The target is the phage major head subunit gpT-like protein from Verrucomicrobiaceae.

Target sequence, possibly a single domain: MSAIHKALIEAIVYLVVAEGSDDRKDDDVRALESVFAELGRATSNELDCLFAAVRAELKETQNPARVDALESIIDSLSD

Starting nanobody, numbered sequentially along the chain: QVQLQESGGGLVQPGGSLRLSCAASGTDSPLLILGWYRQAPGKERELVASINERGRTKYAESVEGRFTISRDNVKNTLYLQMNSLKPEDTAMYYCRDKVDNSWGQGTQVTVSS

The two are predicted to dock like this:
């Protein structure tokens, strides 16, 4: 797995599962929306590579919050 | 590679109900994210509903409140209960494994007087 893909995945997971004050949650949502907006401009090949990395992470974890975050990457970008 | 087979389509009057089934085979791994899609003639294929392995669901706005997606993890089967059917629900319905990006062959639903 590329270090770039791992770093991106961990940043997204952090933003999805992070807890905090209402102000922090609003900031995290805006950051996440910005990340997905940029990923929405990615080529099909770039998304295929990212999805392969996400699938590999799904095989390595049973943590429910992390699984939900990883699945949201696929759901948000595949439709 | 997952093999998916839809069934349960047919002809129904407006206001009627149908239950679609999708049987999955060809894998030992758990199916994580499954979805129903539909394509009406001359239109693009659209998401109808999806469900993850824990039962978290999403619905298209046009079907929310009328359709219910569910799954049976013991039988490896995905379901779509369609109530209060309208003529605009007429389409070919496909099931999909979103993680494997596998599609079934489709089952026709026709809502007509």
């Amino acid at each position: 797995m590329s270090a770039i893909h791992k770093a991106l995945i961990e940043a997204i997971v952090y933003l999805v599962v992070a807890e905090g004050s209402d102000d922090r949650k609003d900031d995290d949502v805006r950051a996440l929306e910005s990340v997905f907006a940029e990923l929405g401009r990615a080529t099909s090949n770039e998304l295929d590579c990212l999805f392969a990395a996400v699938r590999a992470e799904l095989k390595e974890t049973q943590n429910p919050a992390r699984v939900d975050a990883l699945e949201s990457i696929i759901d948000s970008l595949s439709d | 590679q997952v093999q998916l087979q839809e069934s349960g389509g047919g002809l129904v009057q407006p206001g009627g109900s149908l239950r679609l089934s999708c049987a999955a085979s060809g894998t030992d791994s758990p199916l994580l994210i499954l979805g129903w899609y539909r394509q009406a003639p001359g239109k693009e294929r659209e998401l109808v509903a999806s469900i993850n392995e824990r039962g978290r669901t999403k619905y298209a706005e046009s079907v929310e409140g009328r359709f219910t997606i569910s799954r049976d993890n013991v039988k490896n089967t995905l379901y779509l209960q369609m109530n209060s059917l309208k003529p605009e629900d007429t389409a070919m319905y496909y099931c999909r494994d979103k993680v494997d990006n596998s599609w079934g062959q489709g089952t026709q639903v026709t809502v007509s007087s």

Every structure and outcome here is computed, and none comes from measurement.

Can you predict what the binder mutations I33->K/K98->L do to complex formation? It is predicted to be disfavoured, so the starting design remains the parent, the best design so far. CDR1 gains a positive charge and CDR3 loses one. Neither design can be placed reliably on the target, so contacts cannot explain the loss.

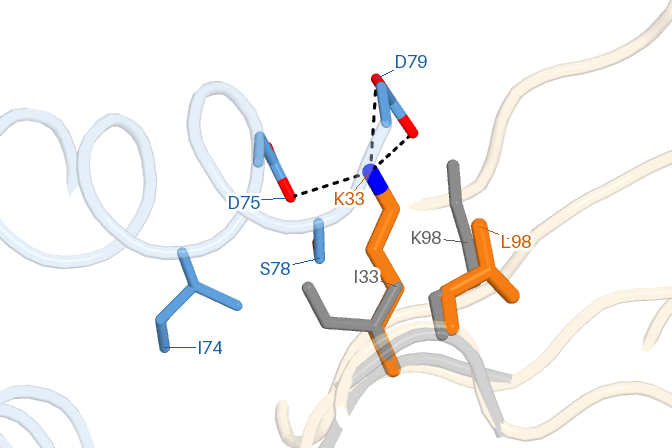
I33->K/K98->L near target I74, D75, S78 and D79, with the old binder laid onto the new pose, old side chains in gray, new ones in orange and target residues in blue. Throughout, dashed lines are the polar contacts of just the one model drawn; the discussion ignores those that don't recur across predictions.

Is binding diminished in the N52->G/R56->L variant? Yes, it is predicted to be diminished, and the parent stays. The binder's CDR2 gives up an amide and a positive charge for a flexible glycine and a hydrophobic leucine. With both poses uncertain, the cause is unclear.

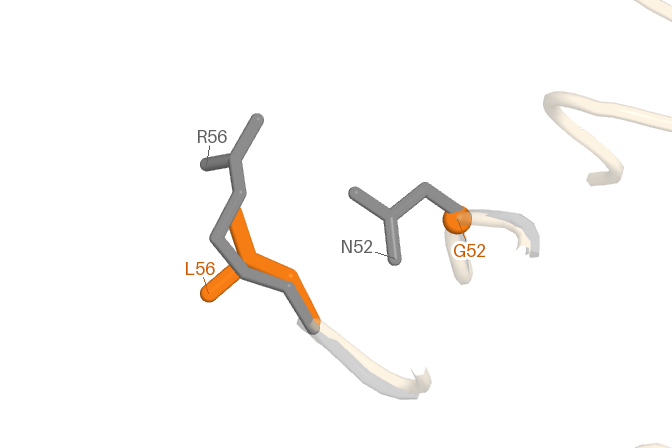
N52->G/R56->L, with the old binder laid onto the new pose and no target residue near enough to draw.

Would you say the E53->S variant binds less or more avidly than the parent? About equally avidly, by prediction, so the mutation is not kept. Replacing this CDR2 acid with a small hydroxyl side chain still leaves the binder without a well-defined position on the target.

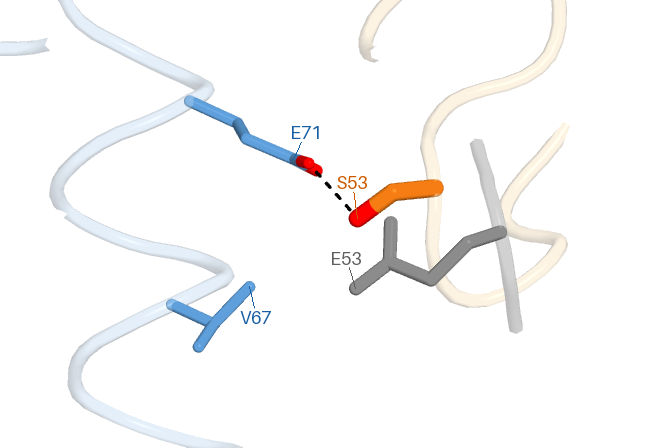
E53->S beside target V67 and E71.

Real talk, is K58->M/R96->Y bad news for binding? Yes, predicted binding suffers, and the pair is dropped. Positive side chains in the binder's CDR2 and CDR3 become neutral. That might weaken attraction to an acidic target, but there is no dependable pose to support the idea.

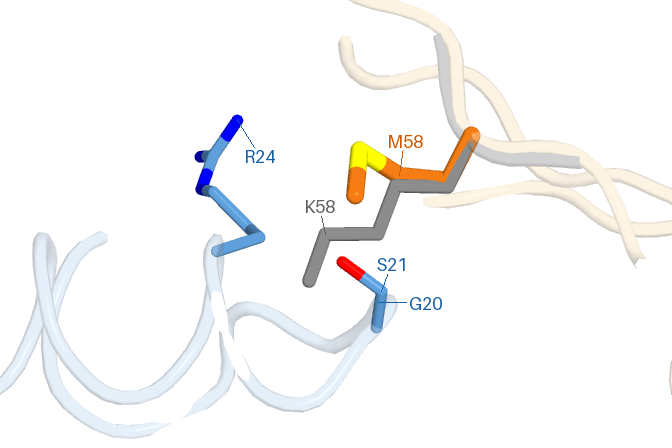
K58->M near target G20, S21 and R24, with the old binder laid onto the new pose.

What effect do you expect L32->H/N52->S to have on complex formation? It is predicted to be favoured, and this variant becomes the parent. A credible pose appears on a helical surface of the target. In CDR1, binder H32 rests against target L58 and E71, while S52 in CDR2 grazes the same E71. Histidine's polar ring may suit a spot bordered by both a hydrocarbon and an acid, although the credit cannot be divided between the two mutations.

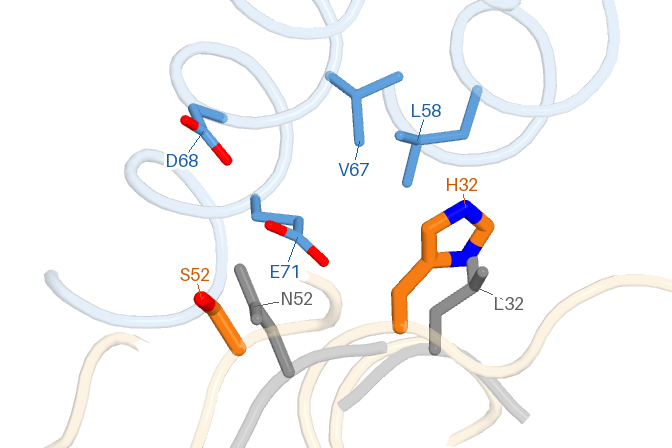
L32->H/N52->S with target L58, V67, D68 and E71.

Does H32->K/I33->Y/K98->N diminish binding? Yes, greatly, according to the prediction, and the parent stands. In the parent, binder H32 meets target L58 and E71, binder I33 lies against target E71 and D75, and binder K98 forms salt bridges with target D75 and D79. Changing all three leaves no reliable pose, and no single mutation can be blamed.

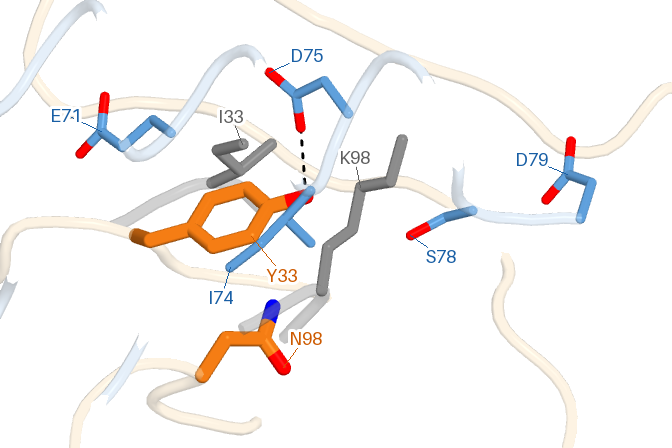
I33->Y/K98->N with target E71, I74, D75, S78 and D79.

May I ask whether the S52->H variant binds less or more avidly than the parent? Less avidly, as modelled, so serine stays. Binder S52 only brushes target E71, yet with histidine the pose becomes uncertain. One reasonable inference is that this part of CDR2 has little room for a ring.

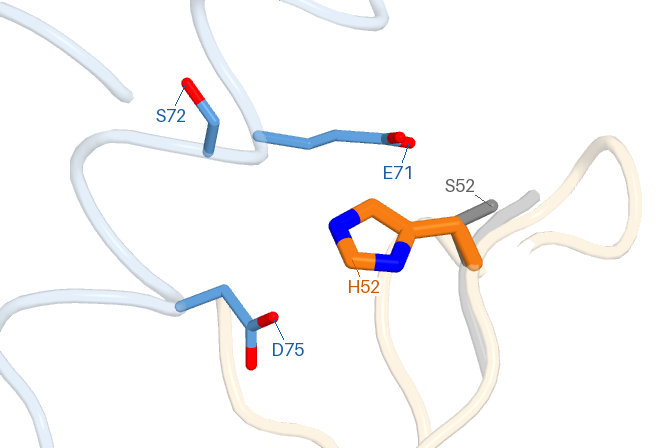
S52->H near target E71, S72 and D75.

Is R54->I/K58->R bad news for binding? Yes, binding is expected to suffer, and neither mutation is kept. In the parent's CDR2, R54 leans on target P64 and K58 pairs with the charge of target D75. The variant has no clear placement. Arginine preserves the charge at binder position 58 but alters its shape and reach, while isoleucine removes a charge at 54, so either could be responsible.

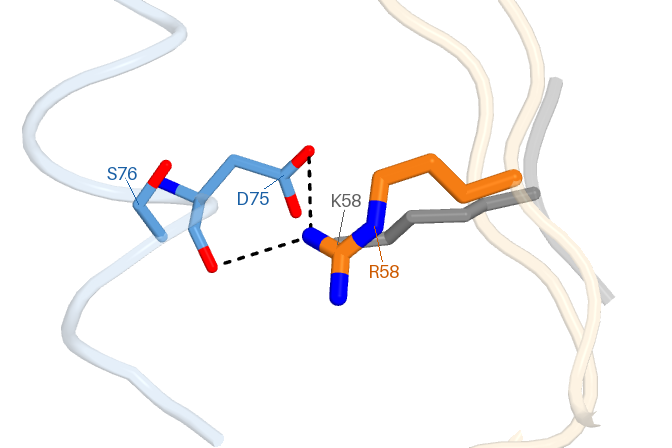
K58->R beside target D75 and S76.

How do you think K98->L/D100->E affects complex formation? It is predicted to be strongly favoured, and both CDR3 mutations are carried forward. Binder K98 had salt bridges to target D75 and D79, whereas leucine just skims target I74, D75 and S78. Binder D100 had no stable contact, and the longer glutamate lightly reaches target R55.

Elsewhere, binder Y37 and R96 let go of target D79, and binder V99 loses target I74. In exchange, CDR2 gains hydrogen bonds from S50 to target D75, from S52 to target D68 and from R56 to that residue's backbone. The benefit may therefore come from a reseating of the binder more than from the new side chains' own light contacts.

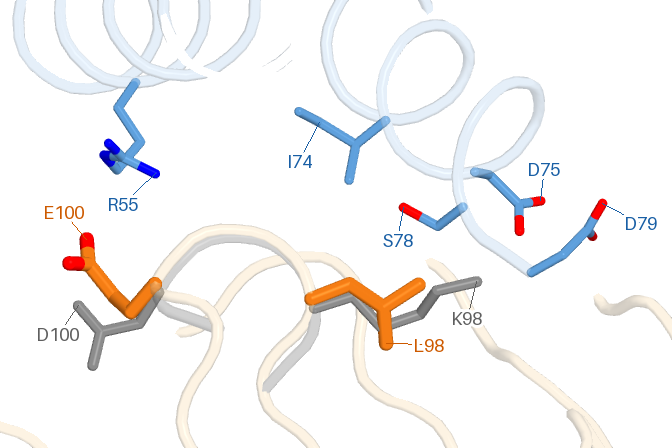
K98->L/D100->E with target R55, I74, D75, S78 and D79.

Is binding diminished by S50->R/R56->Q? Yes, computed binding falls, and the parent is retained. Binder R50 replaces a hydrogen bond to target D75 with a salt bridge, and binder R54 gains one to target D68. However, Q56 keeps neither the old arginine's salt bridges to those acids nor its bond to the D68 backbone, and binder S52 and K58 also lose hydrogen bonds. Where the positive charge sits seems to matter.

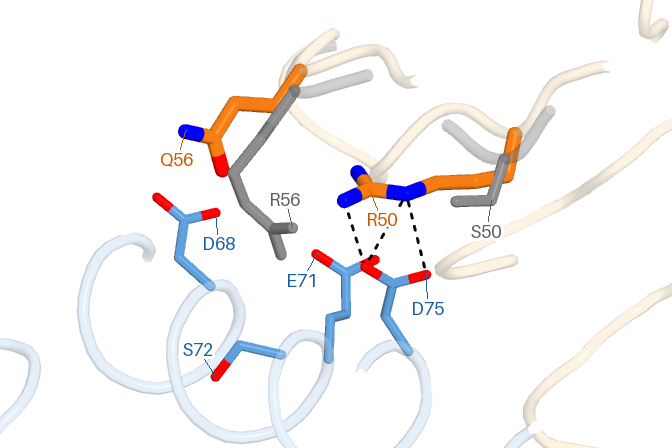
S50->R/R56->Q with target D68, E71, S72 and D75.

Does the L98->S variant bind less or more avidly than the parent? Far less avidly, by prediction, so leucine stays. This CDR3 residue makes only glancing contact with target I74, D75 and S78, yet serine leaves the pose unresolved. The contacts hardly explain so large a loss. Perhaps leucine's nonpolar bulk shelters the interface or supports the loop.

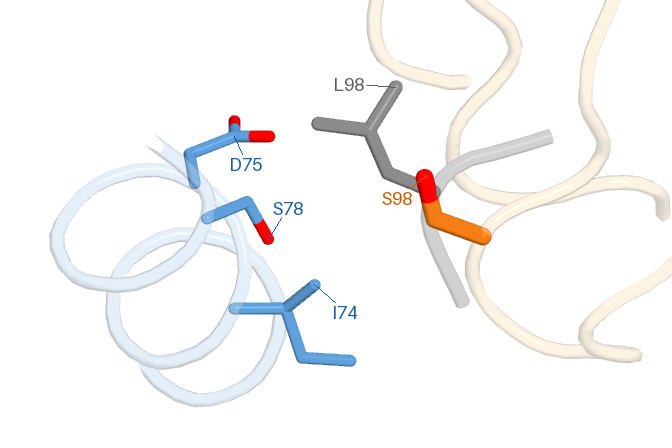
L98->S near target I74, D75 and S78.

Frankly, is R54->F/V99->D bad news for binding? Yes, predicted binding suffers badly, and the variant, which has no trustworthy pose, is discarded. In the parent, binder R54 contacts target P64, while binder V99 nestles against target R55 and L58 and hydrogen-bonds to R55 through its backbone. Aspartate might look like a partner for that arginine, but burying a charge beside leucine is probably costly. The phenylalanine may contribute too.

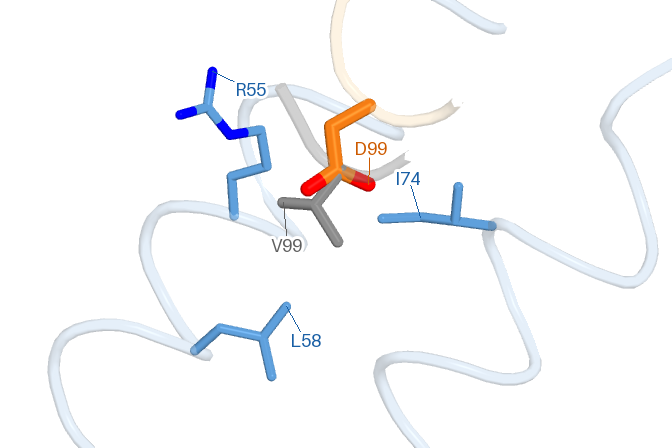
V99->D with target R55, L58 and I74.

What is your forecast for complex formation with I33->D/E53->D? It is predicted to be strongly disfavoured, and the parent is unchanged. Both original binder residues hydrogen-bond through their backbones to target E71, and I33 also fits against target E71, I74 and D75. The variant cannot be placed with confidence. It puts a new acid by two target acids while keeping one at binder position 53, so repulsion and lost packing are likely causes.

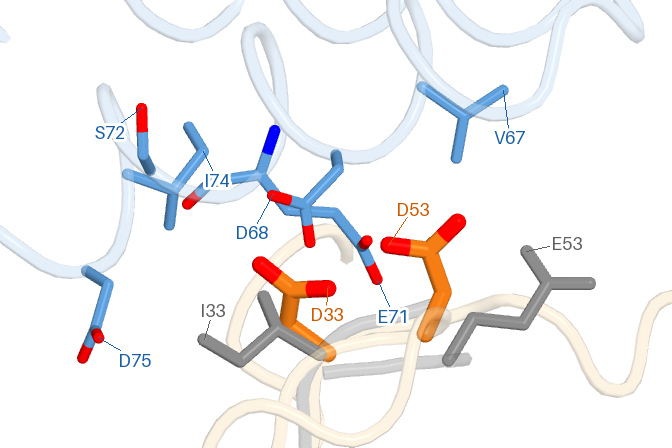
I33->D/E53->D laid onto the earlier design's pose, with target V67, D68, E71, S72, I74 and D75.

Is binding diminished in the I33->L variant? No, it is predicted to be enhanced, making this the new parent. Leucine keeps this CDR1 position's backbone hydrogen bond to target E71 and its contacts with target E71, I74 and D75. Meanwhile, binder V99 regains target I74. The two side chains differ only in branching, which suggests a better fit of shape.

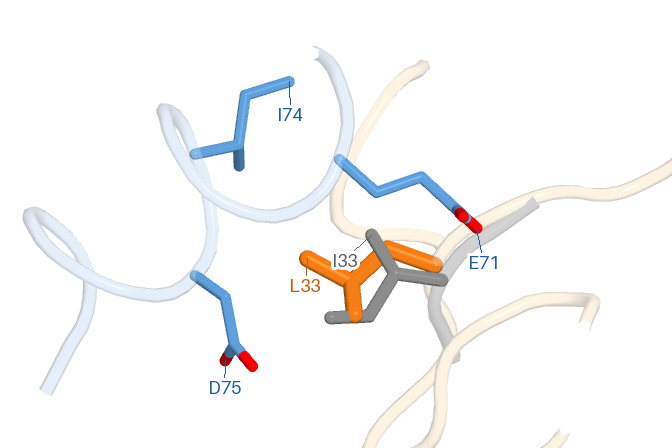
I33->L against target E71, I74 and D75.

Could you tell me whether L33->Y/R56->Y/V99->N binds less or more avidly than the parent? Much less avidly, as computed, so it is set aside. The round enlarges binder L33 beside target I74, removes the charge that links binder R56 to target D68 and D75, and makes binder V99 polar where it meets target R55, L58 and I74. No convincing pose remains, and any of these could be the reason.

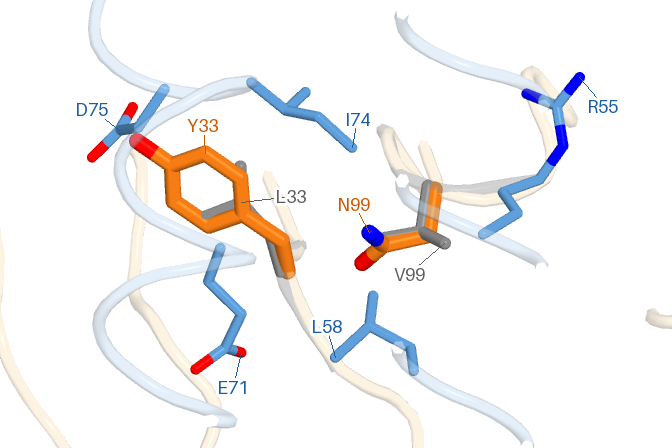
L33->Y/V99->N laid onto the earlier design's pose, with target R55, L58, E71, I74 and D75.

Real talk, is S50->E/R54->Y/L98->Y bad news? Yes, modelled binding drops sharply, and the parent stays. Binder position 50 trades a hydrogen bond to target D75 for a like charge beside it, a plausible source of the loss. Binder L33 and V99 also lose target I74, and binder K58 loses its bond to the backbone of target D75.

Binder Y98 touches the target as lightly as leucine did. Where binder R54 grazed target P64 and D68, tyrosine sits against target P64 and V67 and bonds to the backbone of target Q62, but these gains do not rescue the variant.

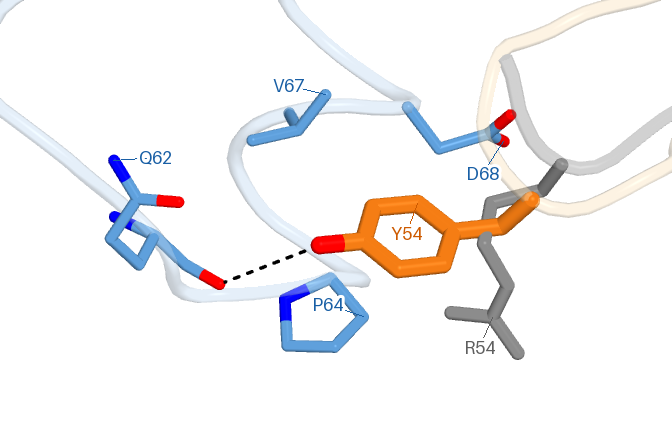
R54->Y with target Q62, P64, V67 and D68.

Can you predict how S52->Y/K58->N changes complex formation? It is predicted to be heavily disfavoured, and both mutations are rejected. In the parent's CDR2, S52 hydrogen-bonds to target D68, while K58 forms a salt bridge with target D75 and bonds to the backbones of target D75 and S78. The variant's placement is uncertain. Tyrosine may be too bulky, and asparagine lacks lysine's charge and reach.

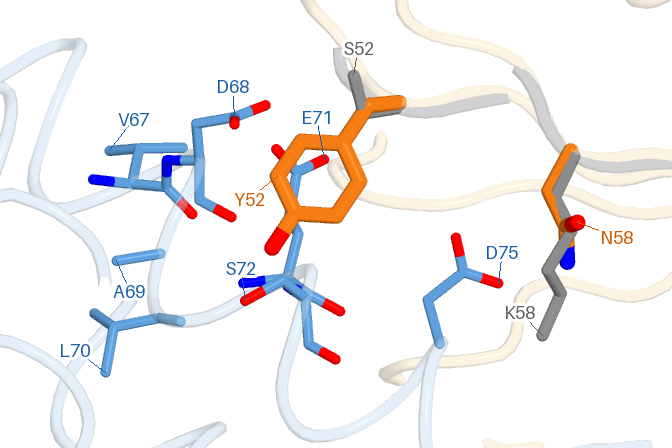
S52->Y/K58->N laid onto the earlier design's pose, with target V67, D68, A69, L70, E71, S72 and D75.

Does S50->T/E53->S/R54->S diminish binding? No, predicted binding is enhanced, and all three CDR2 mutations enter the parent. Binder T50 preserves the hydrogen bond to target D75. Binder S53 removes a negative charge near target E71 and adds a hydrogen bond to it, alongside the existing backbone bond. Binder S54 bonds to target D68, which arginine only brushed, although binder L33 loses its backbone bond to target E71.

Small hydroxyl groups appear to suit this row of acids. E53->S alone made little difference in the starting design, so any benefit from it probably depends on the surrounding residues.

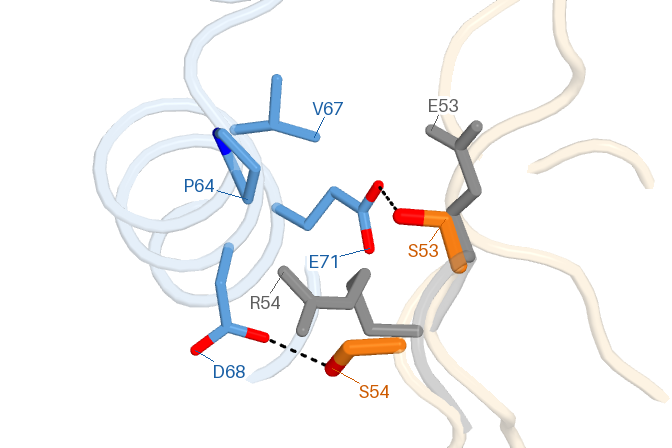
E53->S/R54->S with target P64, V67, D68 and E71.

Would you expect the K58->H variant to bind less or more avidly than the parent? Less avidly, the prediction says, so lysine is kept. Histidine makes a hydrogen bond to target D75, but the salt bridge and the bond to the backbone of target S78 are gone. A shorter, mostly neutral side chain apparently cannot do lysine's work at this CDR2 position.

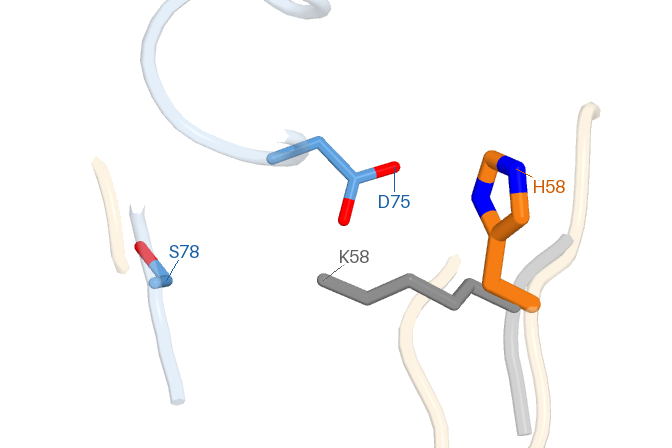
K58->H beside target D75 and S78.

The best design overall carries L32->H/I33->L/S50->T/N52->S/E53->S/R54->S/K98->L/D100->E. It has a confidently modelled interface and is predicted to bind far better than the starting nanobody.

Final sequence: QVQLQESGGGLVQPGGSLRLSCAASGTDSPLHLLGWYRQAPGKERELVATISSSGRTKYAESVEGRFTISRDNVKNTLYLQMNSLKPEDTAMYYCRDLVENSWGQGTQVTVSS

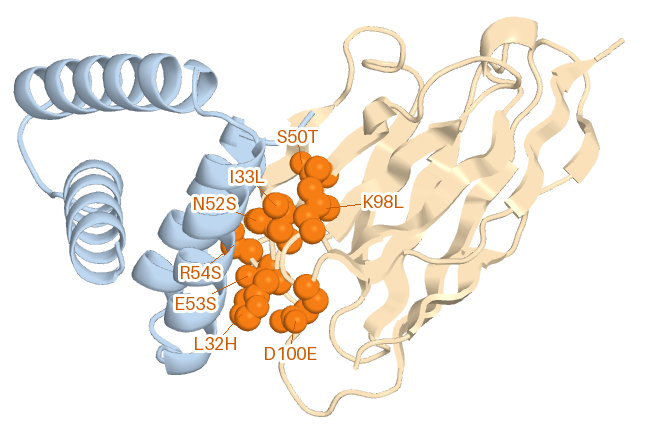
The whole final complex, with the target in pale blue, the binder in pale orange and side chains that differ from the start as orange spheres.

The predictions favour a binder that complements two neighbouring features of the target's helices. For the acidic row of target D68, E71 and D75, they favour small hydroxyl side chains at binder positions 50, 53 and 54, a small serine at 52, and salt bridges from binder R56 and K58. For the patch around target R55, L58 and I74, they favour binder H32 with the aliphatic L33 and V99, flanked by L98 and by E100, which lies against target R55. Framework L47 adds a contact with target D79.

Single mutations give the clearest support for binder L33, S52, K58 and L98, while the other preferences rest on combined changes. The predictions argue against acids at binder positions 33, 50 and 99, rings at 33 and 52, serine at 98, and removing the positive charge at 56 or 58.